The target is a DUF3168 domain protein from Campylobacter, and the binder is a small designed protein.

Target sequence: MKREIIINDLKNHLEALNHQTELFNAFTFEPSDLPLIIIKDTKDDITPYALDVLDHKLSVELNLIATSYQNGNEILKEVLNSLKSFKSKFQMINLSGIDKSELQIYDNEYILITIELLINYKTDLWEA

Starting binder, the first reference: GRKTVRPVPFRDADGRIVVPFYVRHPDGREHERARLRFAADAPWRTVEARAEFIAAPLLRQPNQ

Predicted complex (target, then binder):
Amino acid sequence: MKREIIINDLKNHLEALNHQTELFNAFTFEPSDLPLIIIKDTKDDITPYALDVLDHKLSVELNLIATSYQNGNEILKEVLNSLKSFKSKFQMINLSGIDKSELQIYDNEYILITIELLINYKTDLWEA
Amino acid sequence: GRKTVRPVPFRDADGRIVVPFYVRHPDGREHERARLRFAADAPWRTVEARAEFIAAPLLRQPNQ
Repeated sequence: MKREIIINDLKNHLEALNHQTELFNAFTFEPSDLPLIIIKDTKDDITPYALDVLDHKLSVELNLIATSYQNGNEILKEVLNSLKSFKSKFQMINLSGIDKSELQIYDNEYILITIELLINYKTDLWEA
Repeated sequence: GRKTVRPVPFRDADGRIVVPFYVRHPDGREHERARLRFAADAPWRTVEARAEFIAAPLLRQPNQ
């Protein structure tokens, strides 16, 4: 399935940054694992493109969890730079948003930075 | 243990949006385990999405 290939390729690509990178469905939060990059595919918008071809707009979040605002911004820069060379089974990848929030777990303060991506790819009808 | 999934956001004295996350202990008491804080003007859809992102791993860790 192209979606799974794209997401796994993204994980492998980001692992080269030497930060722990996980898929959302396996994510557990341990402070010793910081900084942490979590990949979550959130939505796949599907429209007809041509006879027997579907167009997909895949929404992906990269959630960065870091120990400080400065550390988080450094990792953000690394991730965005890394994405310049990311290639997989898609036609286009676009940066659609970045937001930042504060995360407190017990007595510990962290920064959550989310990078929103849109990935365009095509499939045949009813392709699994 | 069991965990409360659906937090109720509130605004602090500075107007910032705060989303607390509570964990229910086996005895029925709730304990605040985490919280998110956003700027006062953060879009609601962003607040909801980040809250959902944080809540999921809390549900997967039954013992705390």

Nothing here was measured in a lab: the structures were computed, and each effect was called from how a structure prediction model judged the interface.

The first candidate was A56V, and its predicted affinity, set against the reference, came out far behind. Position 56 is on the binder's helix, where the small side chain of Ala56 rested against Phe24 in a loop of the target. Valine is only slightly larger and just as greasy, so nothing in its basic chemistry looks hostile to a phenylalanine. The model, however, could not settle on a reliable bound arrangement for this candidate, so there are no new contacts to read, and the old one does not explain so large a drop. The starting design remained the reference.

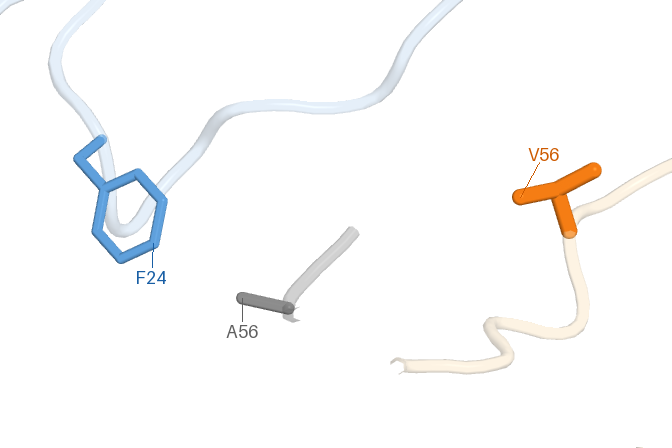
A56V laid onto the reference's pose, with the old side chain in gray, the new one in orange and the target's Phe24 in blue. Dashes in these pictures mark polar contacts in a single prediction; the discussion ignores those that don't recur across predictions.

Following R33L + R35Y, predicted binding to the target was strongly reduced. Both residues sit on the binder strand that runs alongside a strand of the target. In the reference, Arg33 made backbone hydrogen bonds with the target's Tyr106 and also packed against it, while Arg35 did much the same with Gln104. The swaps replaced two positive charges with a greasy leucine and an aromatic tyrosine. No dependable pose came back, so the fate of the strand pairing is unknown, and the two swaps cannot be judged separately. The reference did not change.

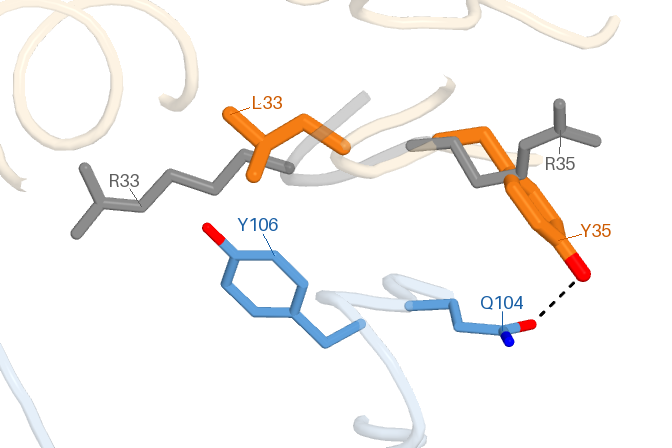
R33L and R35Y on the binder strand, with the target's Gln104 and Tyr106.

Next came R16M + A34Y on the binder, and the modelled affinity decreased greatly relative to the reference. Arg16, on a neighboring strand, had formed a salt bridge with the target's Glu102, which an uncharged methionine cannot do. Ala34, on the pairing strand, had packed against the target's Ile105, and tyrosine is far bulkier. Either the lost charge or the added bulk could be to blame, but the model gave no trustworthy placement for the pair, so this is a guess. The starting design was kept.

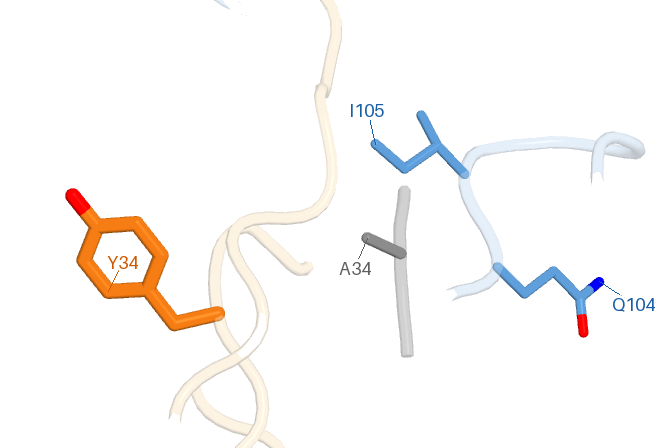
A34Y laid onto the reference's pose, near the target's Gln104 and Ile105.

Incorporating E52Q was predicted to boost affinity. Residue 52 is on the binder's helix, at the margin of the interface. Glu52 only grazed the target's Lys40, and Gln52 only grazed Phe24 instead. The swap removes a negative charge while keeping a side chain of similar size and polarity. Contacts this light do not explain the gain; if anything, an acid near a lysine would have seemed useful. E52Q was carried forward, so the reference now had Gln52.

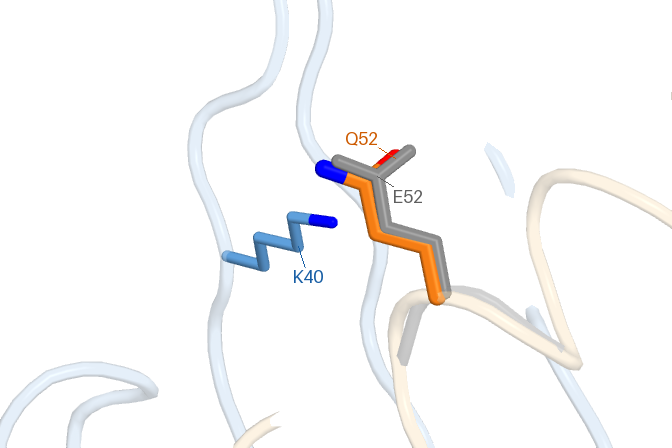
E52Q on the binder's helix, with the target's Lys40.

P57L + Q61M was tried on that new reference, and its predicted affinity came out ahead. Pro57, near the end of the helix, had packed on the target's Phe27; Leu57 reached Phe27, Phe29 and Ile38. Gln61, in the loop that follows, had used its side chain to hydrogen-bond the backbone of Phe29, whereas Met61 packed on Phe29 and Pro31. Phe53 gave up some of its packing in exchange, on Phe27, Ile65 and Leu112. A likely reason for the gain is that two greasy side chains suit this greasy patch of the target, though the pair does not show which one mattered. Both swaps were carried forward alongside E52Q.

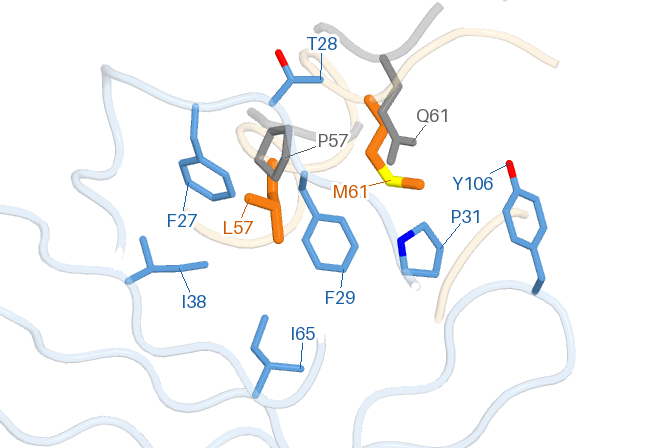
P57L and Q61M, with the target's Phe27, Thr28, Phe29, Pro31, Ile38, Ile65 and Tyr106.

Following R50N, predicted binding to the target was reduced. Arg50 sits mid-helix, facing an acidic part of the target, where it formed salt bridges with Glu61, Asp99 and Glu116, hydrogen-bonded Thr114 and packed on Leu112 and Thr114. Asn50 kept the hydrogen bond to Thr114 and the packing on Leu112, but being neutral and shorter, it lost all three salt bridges. That loss of charge pairing probably accounts for the drop. The reference kept Arg50.

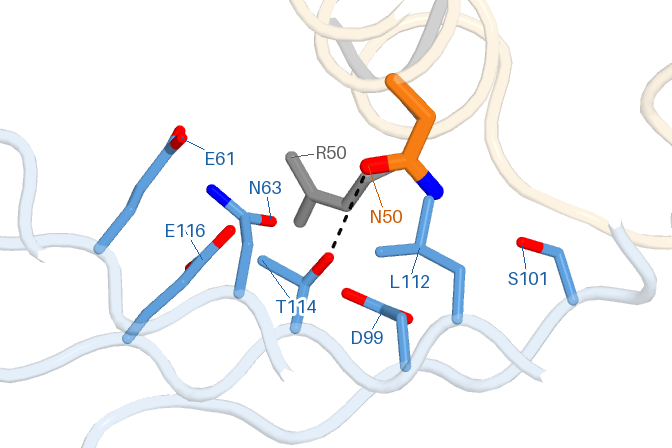
R50N, with the target's Glu61, Asn63, Asp99, Ser101, Leu112, Thr114 and Glu116.

Then R33Q on the binder; its predicted affinity matched that of the reference. Residue 33 is on the pairing strand, beside the target's Tyr106. Gln33 held on to everything Arg33 had been doing there: the backbone hydrogen bonds with Tyr106 and the packing against its side chain. Since the contacts survived the loss of the positive charge, that charge probably contributes little at this spot. With no gain to bank, Arg33 stayed.

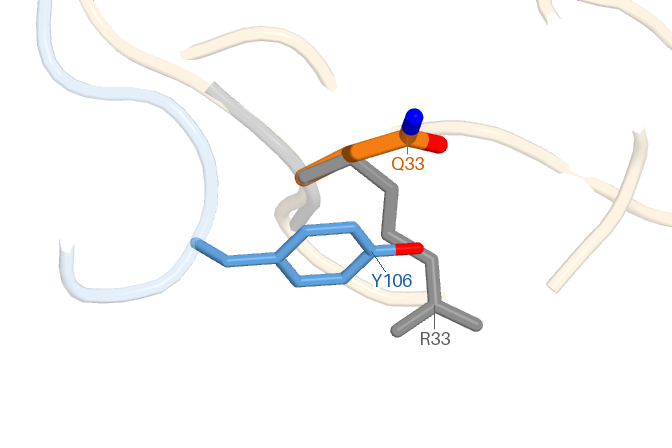
R33Q beside the target's Tyr106.

Incorporating R33E + F53R was expected to reduce affinity sharply. Glu33 kept the backbone pairing with the target's Tyr106 and the packing on it, and added a hydrogen bond. The bigger upheaval was on the helix, where Phe53 had packed on Phe24, Ile38 and Asn63. Arg53 packed on Phe27 instead, formed a salt bridge with Glu61 and a hydrogen bond to Asn63, and came close to the like-charged Lys40. Nearby, Arg50 lost its salt bridges with Glu61 and Asp99. Putting a charge where an aromatic ring had packed is a plausible cause, although the swaps were not tested apart. Neither was kept.

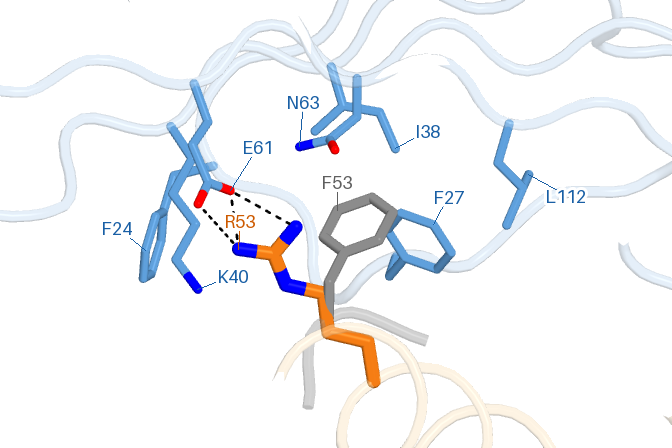
F53R, with the target's Phe24, Phe27, Ile38, Lys40, Glu61, Asn63 and Leu112.

The predicted affinity of D14N + M61A, set against the reference, came out even. Residue 14 lies in a binder loop with no lasting contact to the target, before or after the swap. Met61 had packed on the target's Phe29 and Pro31, while the much smaller Ala61 only brushed Thr28 and Phe29. Leu57 picked up packing on Phe24, which may have made up for the loss. The reference kept Asp14 and Met61.

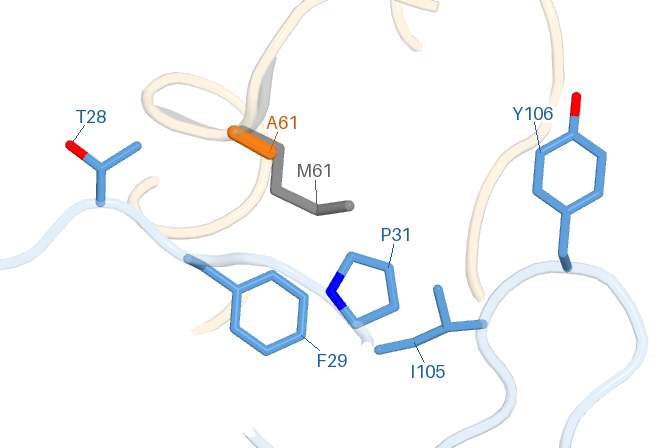
M61A, with the target's Thr28, Phe29, Pro31, Ile105 and Tyr106.

Following A34N + L57W, predicted binding to the target was strongly reduced. On the pairing strand, Asn34 still packed on the target's Ile105, but it brought a polar group to a greasy contact. On the helix, Trp57 kept Phe27 and Phe29 and traded Ile38 for Ile65. Elsewhere, Arg33 lost its backbone hydrogen bonds with Tyr106, and both Arg50 and Ile54 lost packing on Leu112. The weakened strand pairing may be part of the story, but either swap could have caused it. The reference was unchanged.

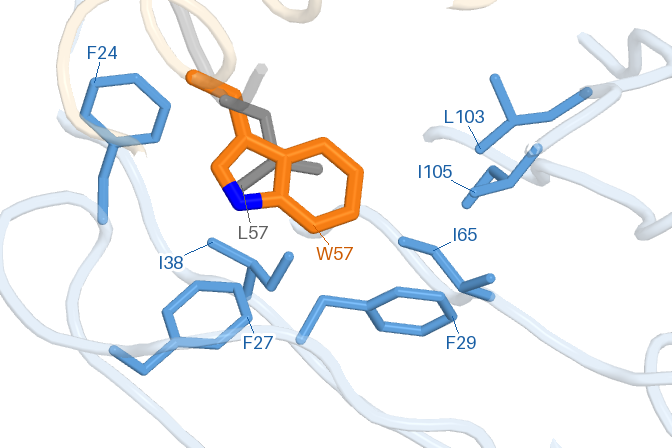
L57W, with the target's Phe24, Phe27, Phe29, Ile38, Ile65, Leu103 and Ile105.

R50M + L57Y followed on the binder, and its modelled affinity decreased greatly relative to the reference. Met50 packed on the target's Asn63 and Leu112 but, having no charge, gave up the salt bridges with Glu61, Asp99 and Glu116. Tyr57 packed on Phe29, Glu30 and Ile105 in place of Leu57's contacts with Phe27, Phe29 and Ile38. The whole binder also shifted on the target. Losing the arginine's charge probably hurt, as it seemed to with R50N, but how much Tyr57 added is unclear. Both swaps were dropped.

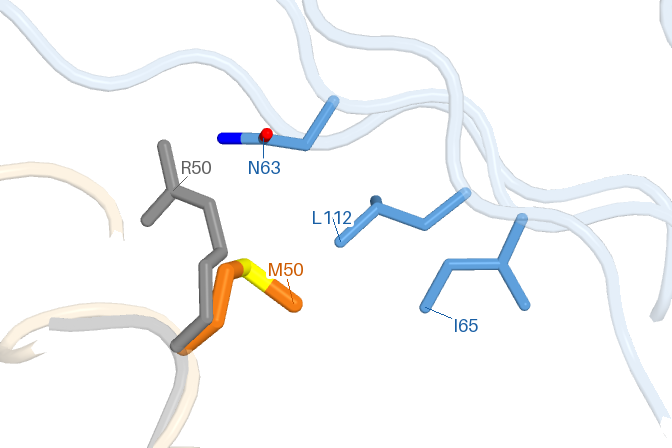
R50M, with the earlier binder laid onto the new pose and the target's Asn63, Ile65 and Leu112.

Incorporating A56E was not expected to alter affinity. This is the helix position beside the target's Phe24 where valine had failed in the starting design. Glu56 still packed on Phe24 and added a salt bridge with Lys40, a natural match of opposite charges. Meanwhile Met61 lost its packing on Pro31, and Pro62 lost its packing on Glu30, which might offset the new bridge. Ala56 stayed in the reference.

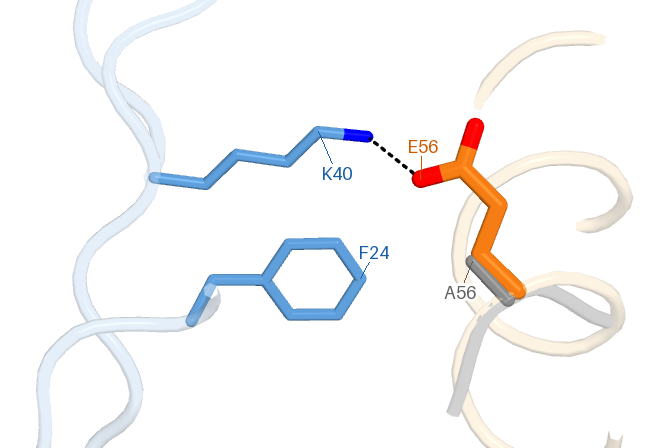
A56E, with the target's Phe24 and Lys40.

The predicted affinity of R33V + R37K, set against the reference, came out even. Both positions are on the pairing strand. Val33 preserved the backbone hydrogen bonds with the target's Tyr106 and the packing on it. Lys37 preserved the backbone hydrogen bonds with Glu102 but lost Arg37's side-chain hydrogen bond to Gln104 and its salt bridge with Glu109. The strand pairing survived, which may be why the total held steady. The reference kept both arginines.

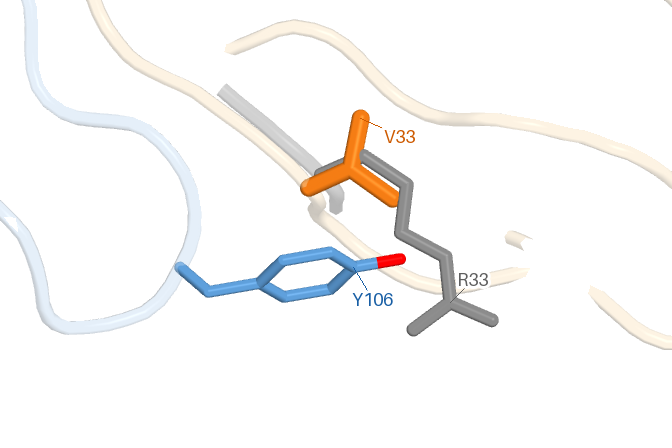
R33V beside the target's Tyr106.

Following F53D + I54F, predicted binding to the target was strongly reduced. These are neighbors on the helix. Asp53 packed on the target's Phe24 and formed a salt bridge with Lys40, but it also sat close to the like-charged Glu61, and Phe53's packing on Ile38 and Asn63 was gone. Phe54 kept Leu103, lost Leu112 and gained Phe29 and Ile105. An acid in place of an aromatic ring is the likelier culprit, though the larger residue at 54 cannot be cleared. The reference stood.

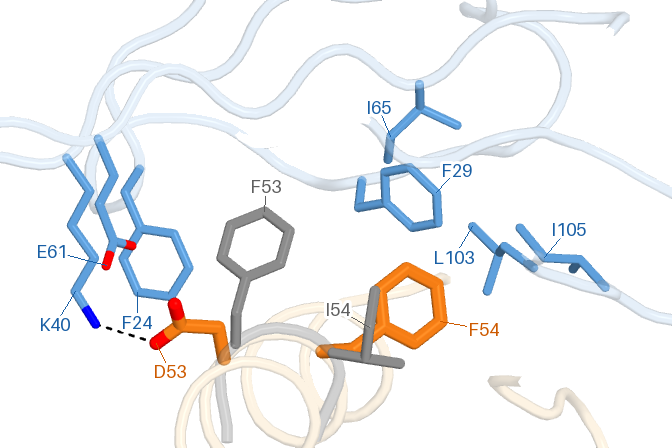
F53D and I54F, with the target's Phe24, Phe29, Lys40, Glu61, Ile65, Leu103 and Ile105.

R50N + I54V came next on the binder, and its predicted affinity decreased relative to the reference. Asn50 behaved as it had alone, keeping Leu112 and the hydrogen bond to the target's Thr114 while losing all three salt bridges. Val54, slightly smaller than isoleucine, kept Leu103 but not Leu112. Arg45 of the binder formed a new salt bridge with Glu116, evidently without making good the loss. R50N by itself had given a similar drop, so I54V need not have added much. Neither swap was adopted.

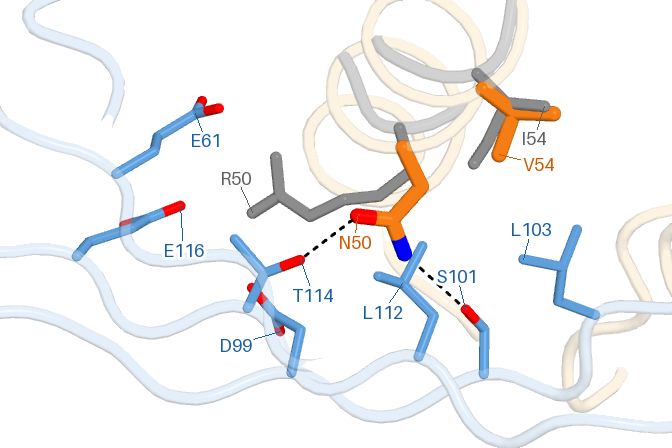
R50N and I54V, with the target's Glu61, Asp99, Ser101, Leu103, Leu112, Thr114 and Glu116.

Incorporating R50S was predicted to reduce affinity. Ser50 is short and neutral, and it merely skimmed the target's Leu112 and Thr114, with none of the salt bridges or the hydrogen bond Arg50 had made. Phe53 gained packing on Ile65 and Leu112, but Leu57 lost Ile38. The missing charge and reach are the probable reason. Arg50 was retained.

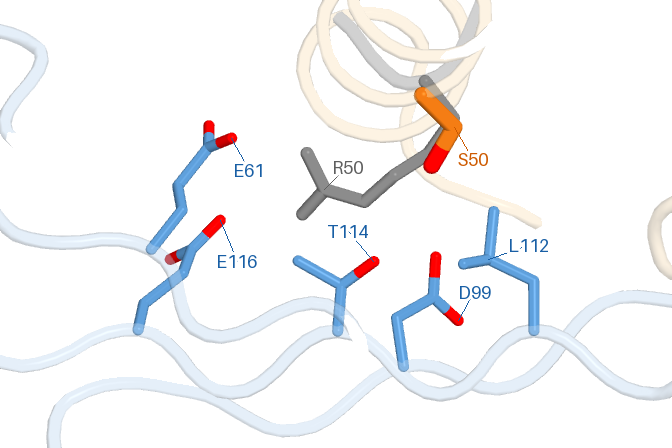
R50S, with the target's Glu61, Asp99, Leu112, Thr114 and Glu116.

The predicted affinity of R35H + F38H, set against the reference, came out behind. Both residues belong to the pairing strand. His35 kept the backbone hydrogen bonds with the target's Gln104 and packed on it as well, and His38 still packed on Ser101. The losses were elsewhere: Arg37's salt bridge with Glu109, Leu57's packing on Ile38 and Met61's on Pro31. The contacts at the swapped positions do not explain the drop, and the two swaps cannot be separated. The reference was left alone.

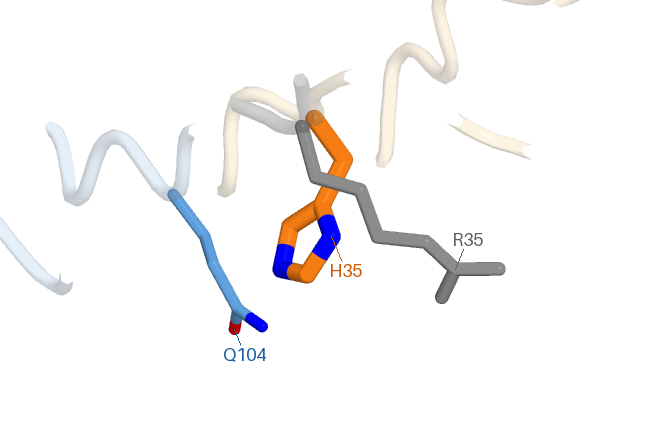
R35H beside the target's Gln104.

Following A34L + R50S, predicted binding to the target was strongly reduced. Leu34 packed on the target's Leu103 and Ile105, more contact than Ala34 had made, yet Arg33 lost its backbone hydrogen bonds with Tyr106 and Ile54 lost Leu103. Ser50 again dropped the salt bridges. Because R50S alone had cost less, the leucine probably added harm of its own, perhaps through its size. Both swaps were set aside.

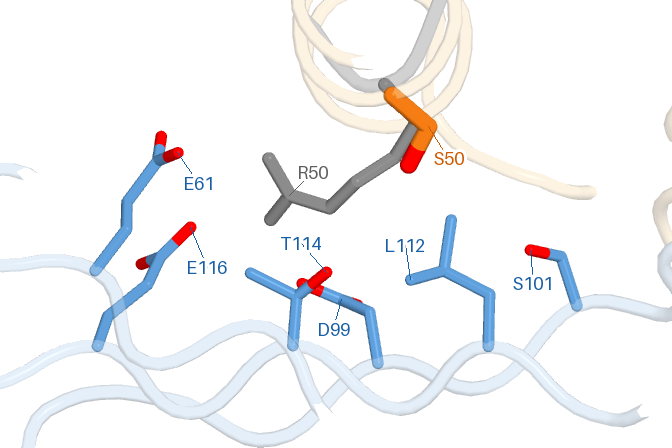
R50S in the pair with A34L, with the target's Glu61, Asp99, Ser101, Leu112, Thr114 and Glu116.

A34I + R60T was also built on the binder, and its modelled affinity decreased greatly relative to the reference. Ile34 still packed on the target's Ile105. At the end of the helix, Arg60 had used its side chain to hydrogen-bond the backbone of Phe24 and Phe27 and had packed on Phe24; the shorter Thr60 only skimmed Phe27, Thr28 and Phe29. Lost hydrogen bonds at 60 and extra bulk at 34 are both reasonable suspects. The reference kept Ala34 and Arg60.

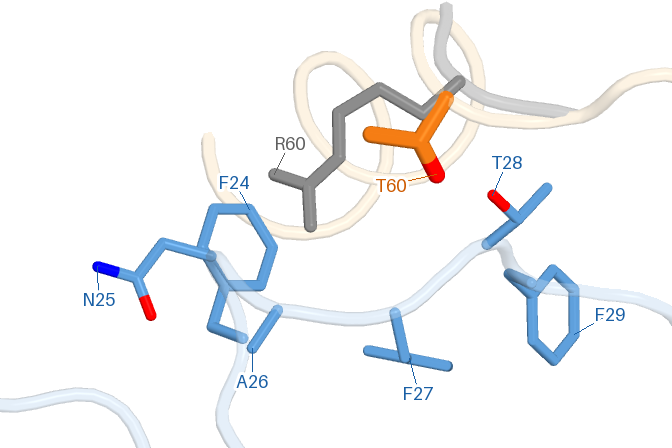
R60T, with the target's Phe24, Asn25, Ala26, Phe27, Thr28 and Phe29.

The best design overall is therefore the starting binder with E52Q, P57L and Q61M, predicted to bind far better than where it began.

Best binder: GRKTVRPVPFRDADGRIVVPFYVRHPDGREHERARLRFAADAPWRTVEARAQFIAALLLRMPNQ

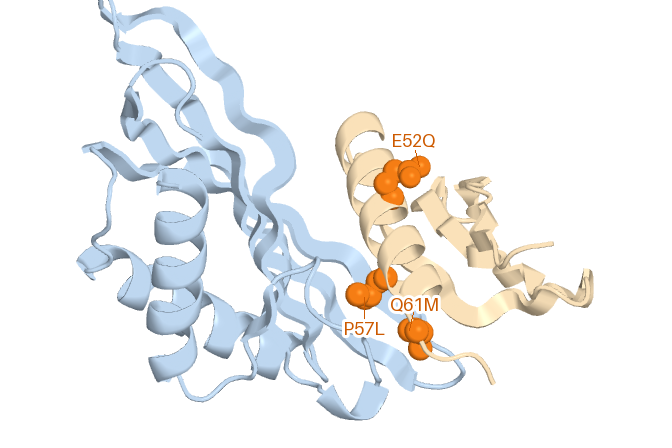
The whole complex, target in pale blue and binder in pale orange, with the side chains that differ from the start as orange spheres.

What does this target want from a binder? The predictions favor a strand, residues 33 to 38, that pairs through its backbone with the target's strand around Glu102 to Tyr106. Position 33 is forgiving: glutamine was neutral, and so was valine alongside R37K. Position 34 appears to want a small alanine. Tyrosine, asparagine, leucine and isoleucine all appeared in candidates that fell far behind, though always with a second swap.

On the helix, position 50 calls for a long, positively charged side chain to meet Glu61, Asp99 and Glu116; asparagine and serine each cost affinity on their own in the model. Position 53 seems to want a greasy aromatic, since both candidates with a charge there did badly, again in pairs. Position 57 favors leucine among the target's Phe27, Phe29 and Ile38, with tryptophan and tyrosine looking doubtful. Arg60 is worth keeping for its hydrogen bonds to the loop's backbone, though its one test was shared.

Other positions call for less certainty. At 56, glutamate was tolerated but valine was not, for reasons the contacts don't show. At 61, methionine arrived with a gain, yet alanine later did about as well. The things to avoid, then, are neutral residues at 50, charges at 53 and bulk at 34.